# Nanobody design against a SPOR domain-containing protein

The target was a SPOR domain-containing protein from Candidatus Woesearchaeota.

Target sequence, possibly a single domain: MTGLEKIVKGEFFIRFDEGMLKEEQARELLESAGIEIIYHYITGVYQVKVPEKDYDSAFSKLEEMKEKKYIKSIEPVYRTNAF

Starting nanobody, numbered sequentially rather than by an antibody scheme: QVKLEESGGGLVQAGGSLRLSCAASGSISSFDMVGWFRQAPGKEREFVADIFIRSGRLYYADSVKGRFTIYRDNYKNTVYLQMNSLKPEDTAVYYCNAFNVNTVTDYWGQGTQVTVSS

All structures and outcomes here came from computational prediction, and none was measured in an experiment.

## Round 1

Mutating the nanobody's methionine 33 to leucine (CDR1) and arginine 54 to phenylalanine (CDR2) was expected to hurt binding. Neither the starting design nor the variant could be placed reliably on the target, so no contacts explained the result. The starting design remained the template.

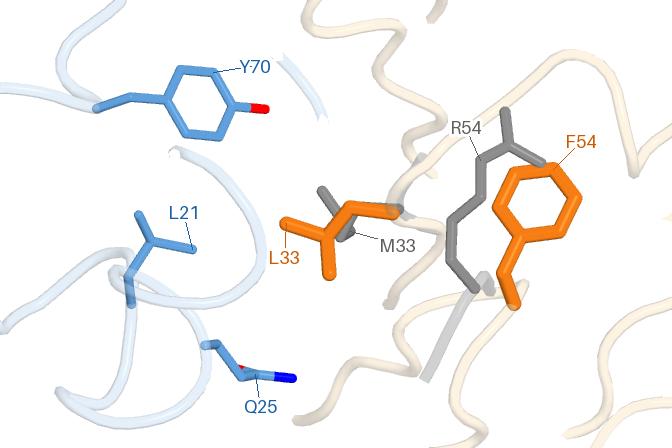
Methionine 33 to leucine and arginine 54 to phenylalanine (old side chains gray, new orange), with target Leu21, Gln25 and Tyr70 (blue) and the old binder overlaid on the new pose. Each close-up shows one of several predicted models, with close polar atoms joined by dashes; the discussion ignores those that don't recur across predictions.

## Round 2

Serine 29 to leucine (CDR1), paired with asparagine 100 to serine (CDR3), came out behind in the prediction. The binding mode was still uncertain and offered no explanation. Both mutations were dropped.

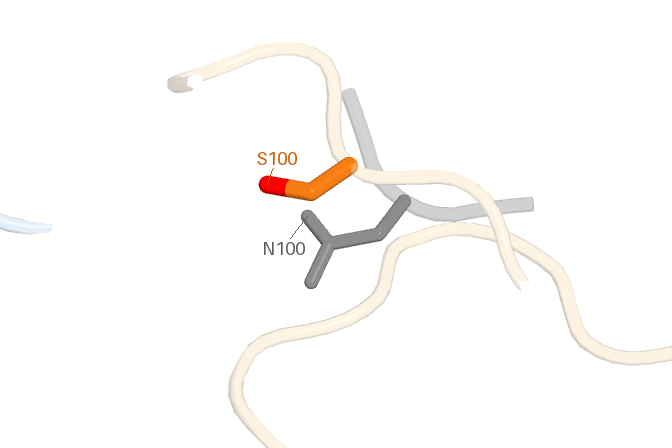
Asparagine 100 to serine, with no target residue near enough to draw.

## Round 3

Predicted affinity decreased on changing arginine 57 to leucine in CDR2. Removing this positive charge did not by itself produce a well-defined complex, and the template was retained.

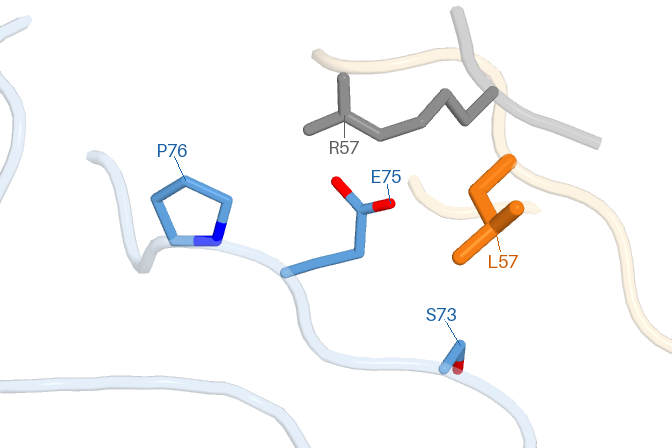
Arginine 57 to leucine, with target Ser73, Glu75 and Pro76.

## Round 4

Aspartate 106 to valine, in CDR3, was predicted to destabilize the complex. An acidic side chain became a small hydrophobic one, but without a trustworthy pose the loss could not be traced to any contact. Asp106 stayed.

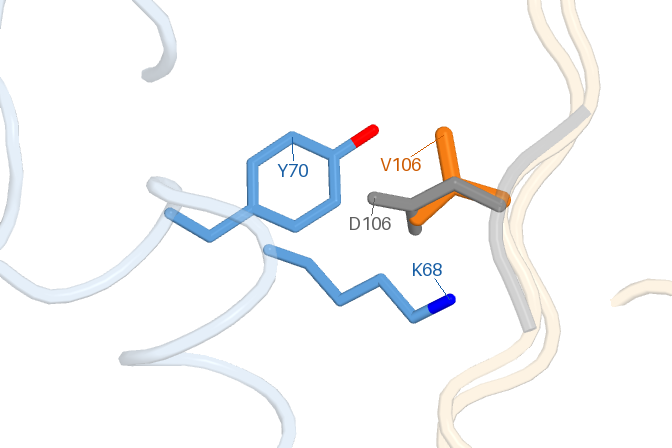
Aspartate 106 to valine, with target Lys68 and Tyr70 and the old binder overlaid on the new pose.

## Round 5

Two CDR2 mutations, phenylalanine 52 to glycine and tyrosine 59 to arginine, together lowered predicted affinity. Each removed an aromatic ring, though the unresolved placement left the role of those rings unknown. Neither mutation was kept.

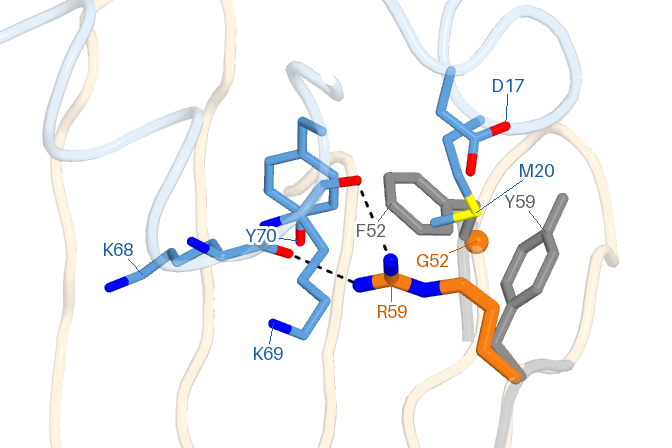
Phenylalanine 52 to glycine and tyrosine 59 to arginine, with target Asp17, Met20, Lys68, Lys69 and Tyr70 and the old binder overlaid on the new pose.

## Round 6

Aspartate 32 to asparagine (CDR1), combined with arginine 57 to leucine, came out ahead in the prediction and became the template.

A well-defined complex now appeared. The binder's Asn32 rested against target Phe13 and hydrogen-bonded to the backbone of target Tyr78, while Leu57 lay against target Glu75. Since Leu57 alone had fallen behind in round 3, Asn32 made the difference, at least alongside that leucine. Its neutral amide can donate a hydrogen bond and is probably easier to bury beside an aromatic ring than a charged carboxylate.

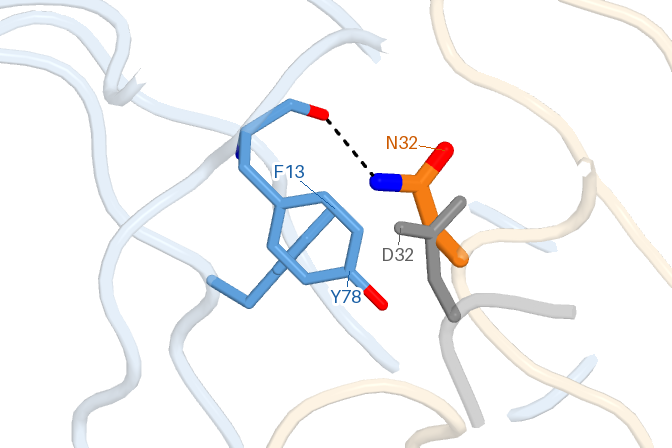
Aspartate 32 to asparagine, with target Phe13 and Tyr78.

## Round 7

Serine 55 to alanine, in CDR2, was expected to hurt binding severely and was discarded. The serine had hydrogen-bonded to target Glu75, and the variant no longer docked convincingly. Alanine lacks only the hydroxyl, which suggested that this bond helped anchor the loop.

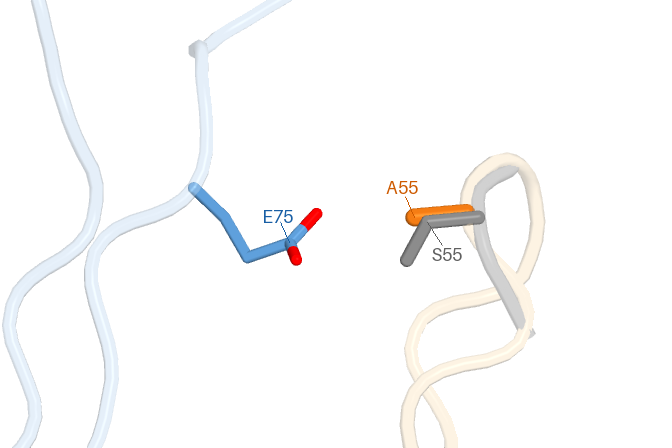
Serine 55 to alanine, with target Glu75 and the variant overlaid on the earlier design's pose.

## Round 8

With leucine 57 to lysine and phenylalanine 99 to leucine (CDR3), predicted affinity decreased, so the template stood. Leu57 had contacted target Glu75, and Phe99 had sat against target Phe13 and Tyr41. The variant's placement was unreliable, giving no evidence that lysine paired with the glutamate. Lost packing at either position could have been responsible.

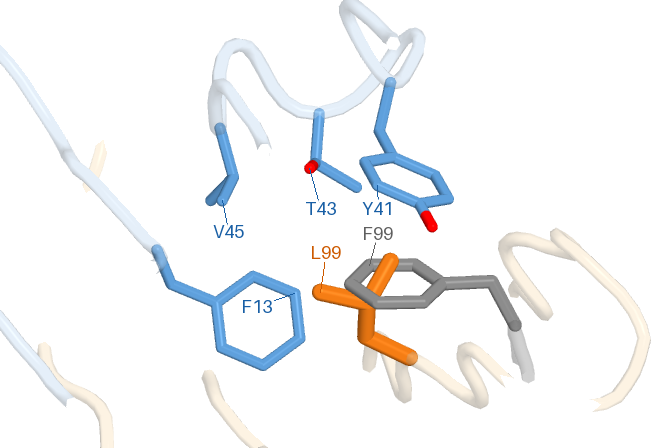
Phenylalanine 99 to leucine, with target Phe13, Tyr41, Thr43 and Val45.

## Round 9

Arginine 54 to phenylalanine, this time alone, was predicted to stabilize the complex and was carried forward.

Arg54 had touched target Tyr78 and made a backbone hydrogen bond to it. Phe54 gave up that bond but lay against both Tyr78 and Thr80, and the binder's framework Phe47 gained contact with target Thr43. A flat ring plausibly suited this target loop better than a flexible, charged chain. Round 1 had included the same mutation, but with a second change and on a template lacking a settled pose.

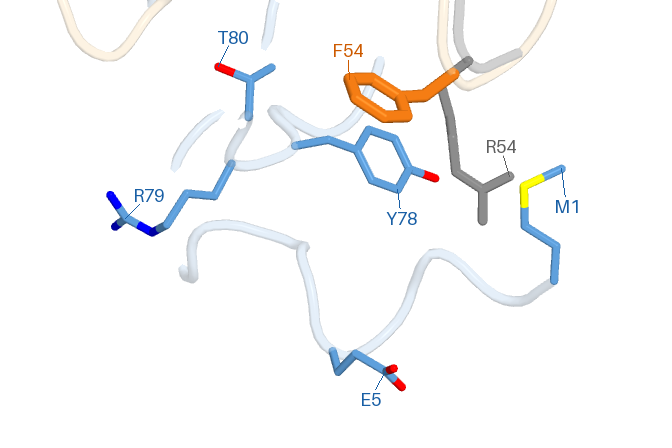
Arginine 54 to phenylalanine, with target Met1, Glu5, Tyr78, Arg79 and Thr80.

## Round 10

Phenylalanine 99 to leucine plus aspartate 106 to glutamate left predicted affinity essentially unchanged, and the template was not replaced.

Leu99 kept contact with target Tyr41 but lost Phe13, and the binder's Phe52 lost target Val45. Whereas Asp106 had only grazed target Tyr41 and Ile42, the longer Glu106 pressed against both and hydrogen-bonded to the Ile42 backbone. Gains and losses may have cancelled.

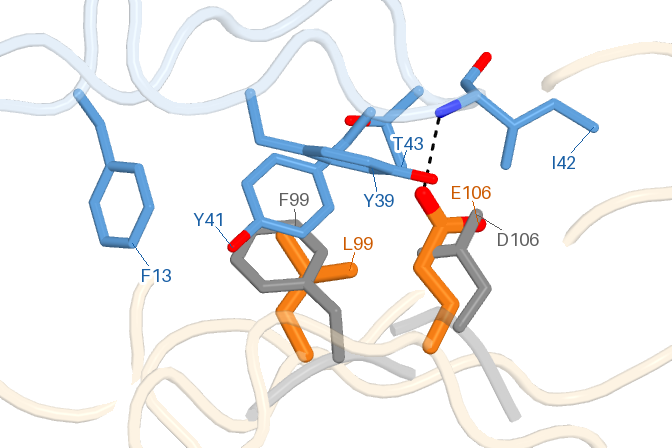
Phenylalanine 99 to leucine and aspartate 106 to glutamate, with target Phe13, Tyr39, Tyr41, Ile42 and Thr43.

## Round 11

Asparagine 32 to proline with phenylalanine 54 to valine came out far behind in the prediction and was rejected. Between them, the original residues had engaged target Phe13, Tyr78 and Thr80, whereas the variant had no dependable pose. Proline cannot donate a hydrogen bond and restricts loop shape, while valine covers less surface than phenylalanine. Either could have caused the loss.

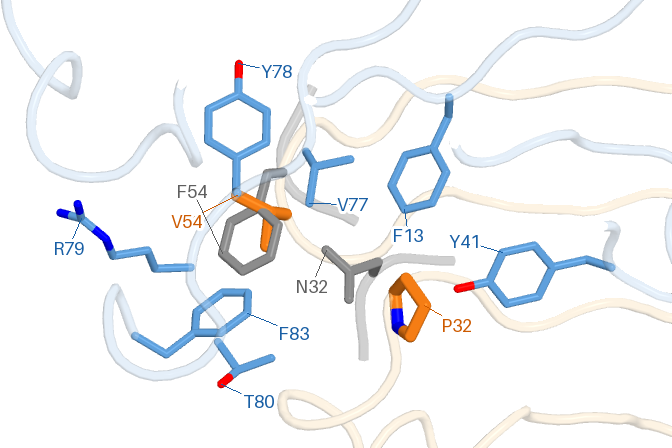
Asparagine 32 to proline and phenylalanine 54 to valine, with target Phe13, Tyr41, Val77, Tyr78, Arg79, Thr80 and Phe83.

## Round 12

On its own, asparagine 100 to serine was expected to help binding, and it joined the template. Ser100 preserved the contact with target Phe83 but not the asparagine's hydrogen bond to target Thr80. The binder's Tyr59 also lost its hydrogen bond to target Lys72. The contacts therefore did not explain the gain.

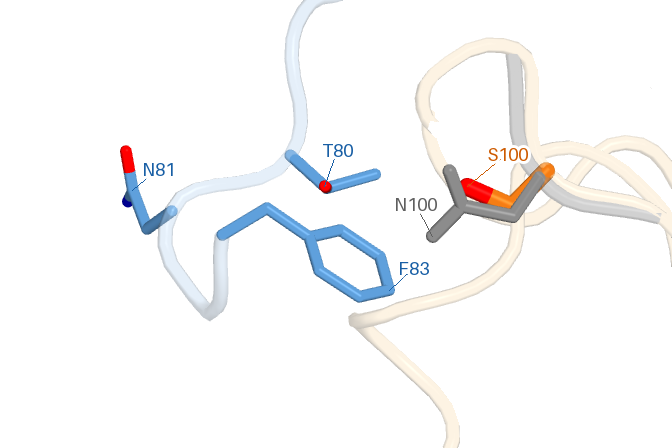
Asparagine 100 to serine, with target Thr80, Asn81 and Phe83.

## Round 13

Predicted affinity fell sharply with aspartate 50 to asparagine in CDR2. Asp50 had formed a salt bridge with target Arg15, and the variant lost its defined placement. Because asparagine is nearly the same size but neutral, the charge was probably what mattered. Asp50 was retained.

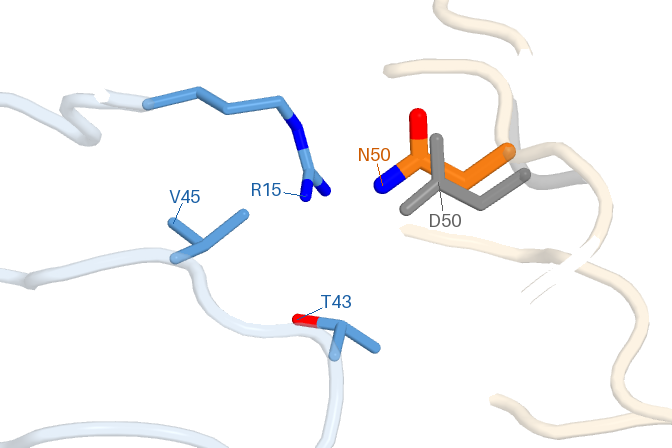
Aspartate 50 to asparagine, with target Arg15, Thr43 and Val45.

## Round 14

In CDR3, phenylalanine 99 to valine and asparagine 102 to aspartate were together predicted to stabilize the complex. Both entered the template.

Val99 still met target Tyr41, though not Phe13 in this model. Asp102 kept the hydrogen bond to target Thr80 and added bonds to the backbone of Thr80 and Asn81, consistent with a carboxylate accepting from backbone amides. Elsewhere, binder Asn32 gained packing with target Tyr78, and binder Met33 with Phe13. Binder Met33 and Phe47 lost target Thr43, and binder Ser30 lost Phe83. Neither mutation could be credited separately.

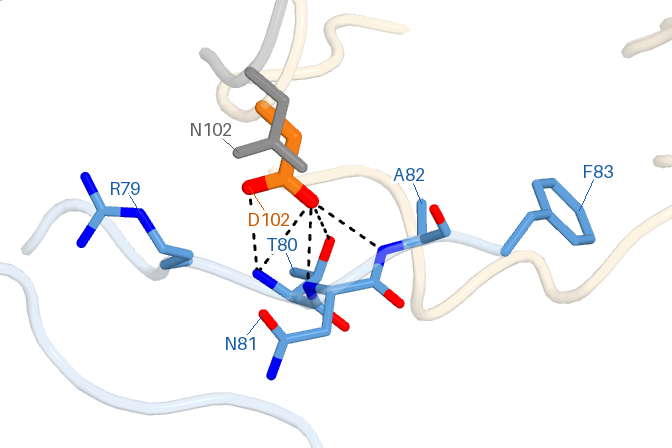
Asparagine 102 to aspartate, with target Arg79, Thr80, Asn81, Ala82 and Phe83.

## Round 15

Serine 29 to leucine together with methionine 33 to leucine increased predicted affinity, giving a new template.

Ser29 had only brushed target Thr2 and Thr80, whereas the larger Leu29 settled against Thr2. Leu33 kept the methionine's contact with target Val45 and exchanged Phe13 for Thr43. The leucines may have fitted these small, methyl-bearing side chains better, although their contributions were not separated. Both had appeared in unsuccessful pairs in rounds 1 and 2, suggesting that context mattered.

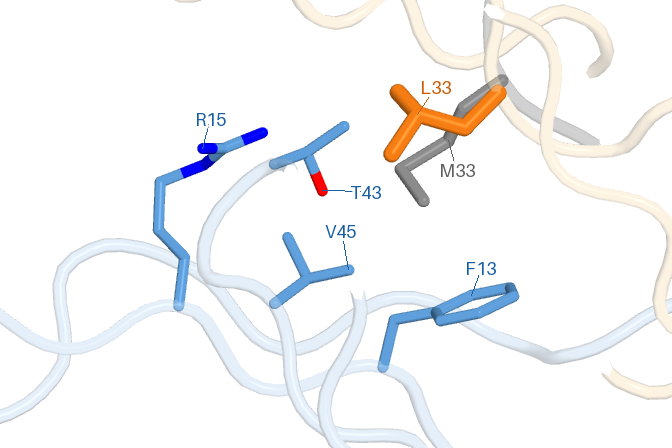
Methionine 33 to leucine, with target Phe13, Arg15, Thr43 and Val45.

## Round 16

Valine 34 to isoleucine (CDR1) and isoleucine 53 to threonine (CDR2) came out about level in the prediction and were not adopted. Neither position touched the target consistently, before or after, which probably explained the tolerance. Elsewhere, binder Asp102 picked up a hydrogen bond to the target's Asn81 backbone, while binder Phe54 lost contact with Glu5.

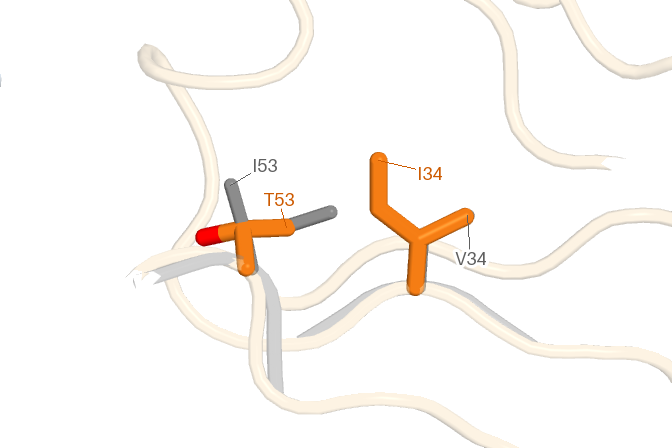
Valine 34 to isoleucine and isoleucine 53 to threonine, with no target residue near enough to draw.

## Round 17

Phenylalanine 52 to serine was predicted to destabilize the complex greatly, and the template was kept.

The ring had lain against target Phe13 and Glu75, while serine offered only a hydrogen bond to Glu75. Binder Leu33, Phe54 and Val101 also lost contact with target Thr43, Thr80 and Phe13, respectively. New contacts from binder Leu29 to Met1 and from Val104 to Ile38 did not compensate. Phe52 appeared to support the surrounding hydrophobic packing in a way a small polar residue could not.

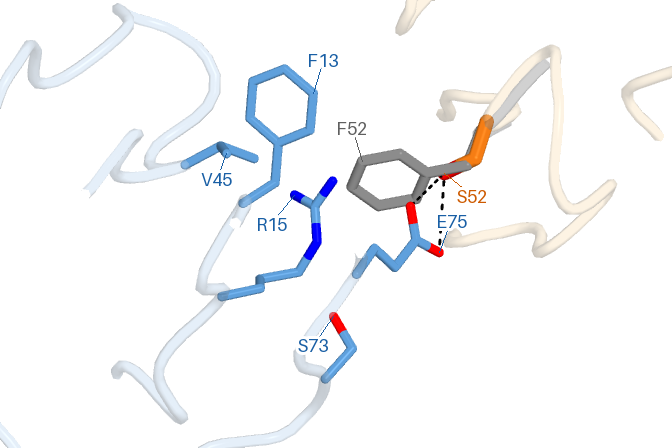
Phenylalanine 52 to serine, with target Phe13, Arg15, Val45, Ser73 and Glu75.

## Final design

The best design was the round 15 template, far ahead of the start in the prediction and with a confidently modelled interface. Its mutations had introduced Leu29, Asn32, Leu33, Phe54, Leu57, Val99, Ser100 and Asp102.

Final sequence: QVKLEESGGGLVQAGGSLRLSCAASGSILSFNLVGWFRQAPGKEREFVADIFIFSGLLYYADSVKGRFTIYRDNYKNTVYLQMNSLKPEDTAVYYCNAVSVDTVTDYWGQGTQVTVSS

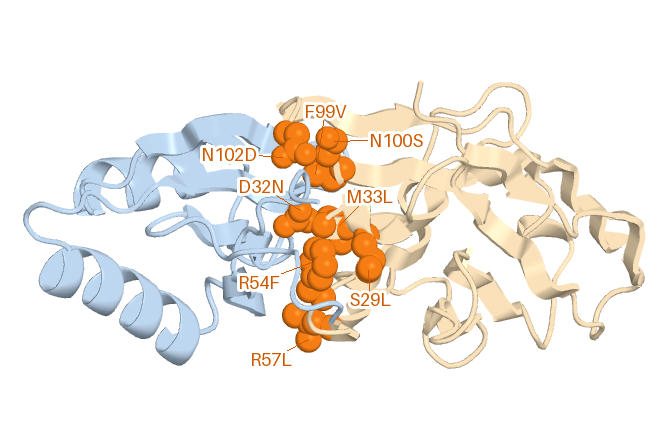
The final complex, with the target pale blue, the binder pale orange and side chains that differ from the start as orange spheres.

## What the target wants from a binder

The predictions favored uncharged, largely hydrophobic packing around target Phe13, supplied by the binder's aromatic Phe52 together with Asn32, Val99 and Val101. They also favored specific polar partners: a negative charge at binder position 50 for target Arg15, a hydroxyl at 55 for Glu75, and a neutral amide at 32 for the Tyr78 backbone.

Along the target's Tyr78 to Phe83 stretch, phenylalanine was preferred to arginine at binder position 54, and serine to asparagine at 100. Aspartate at 102, valine at 99 and leucines at 29, 33 and 57 were favored only as parts of pairs, so their individual value remained uncertain.

The clearest changes to avoid were neutralizing Asp50, removing the Ser55 hydroxyl, shrinking Phe52, and combining proline at 32 with valine at 54. An added hydrogen bond was no substitute, in these predictions, for the aromatic packing against target Phe13.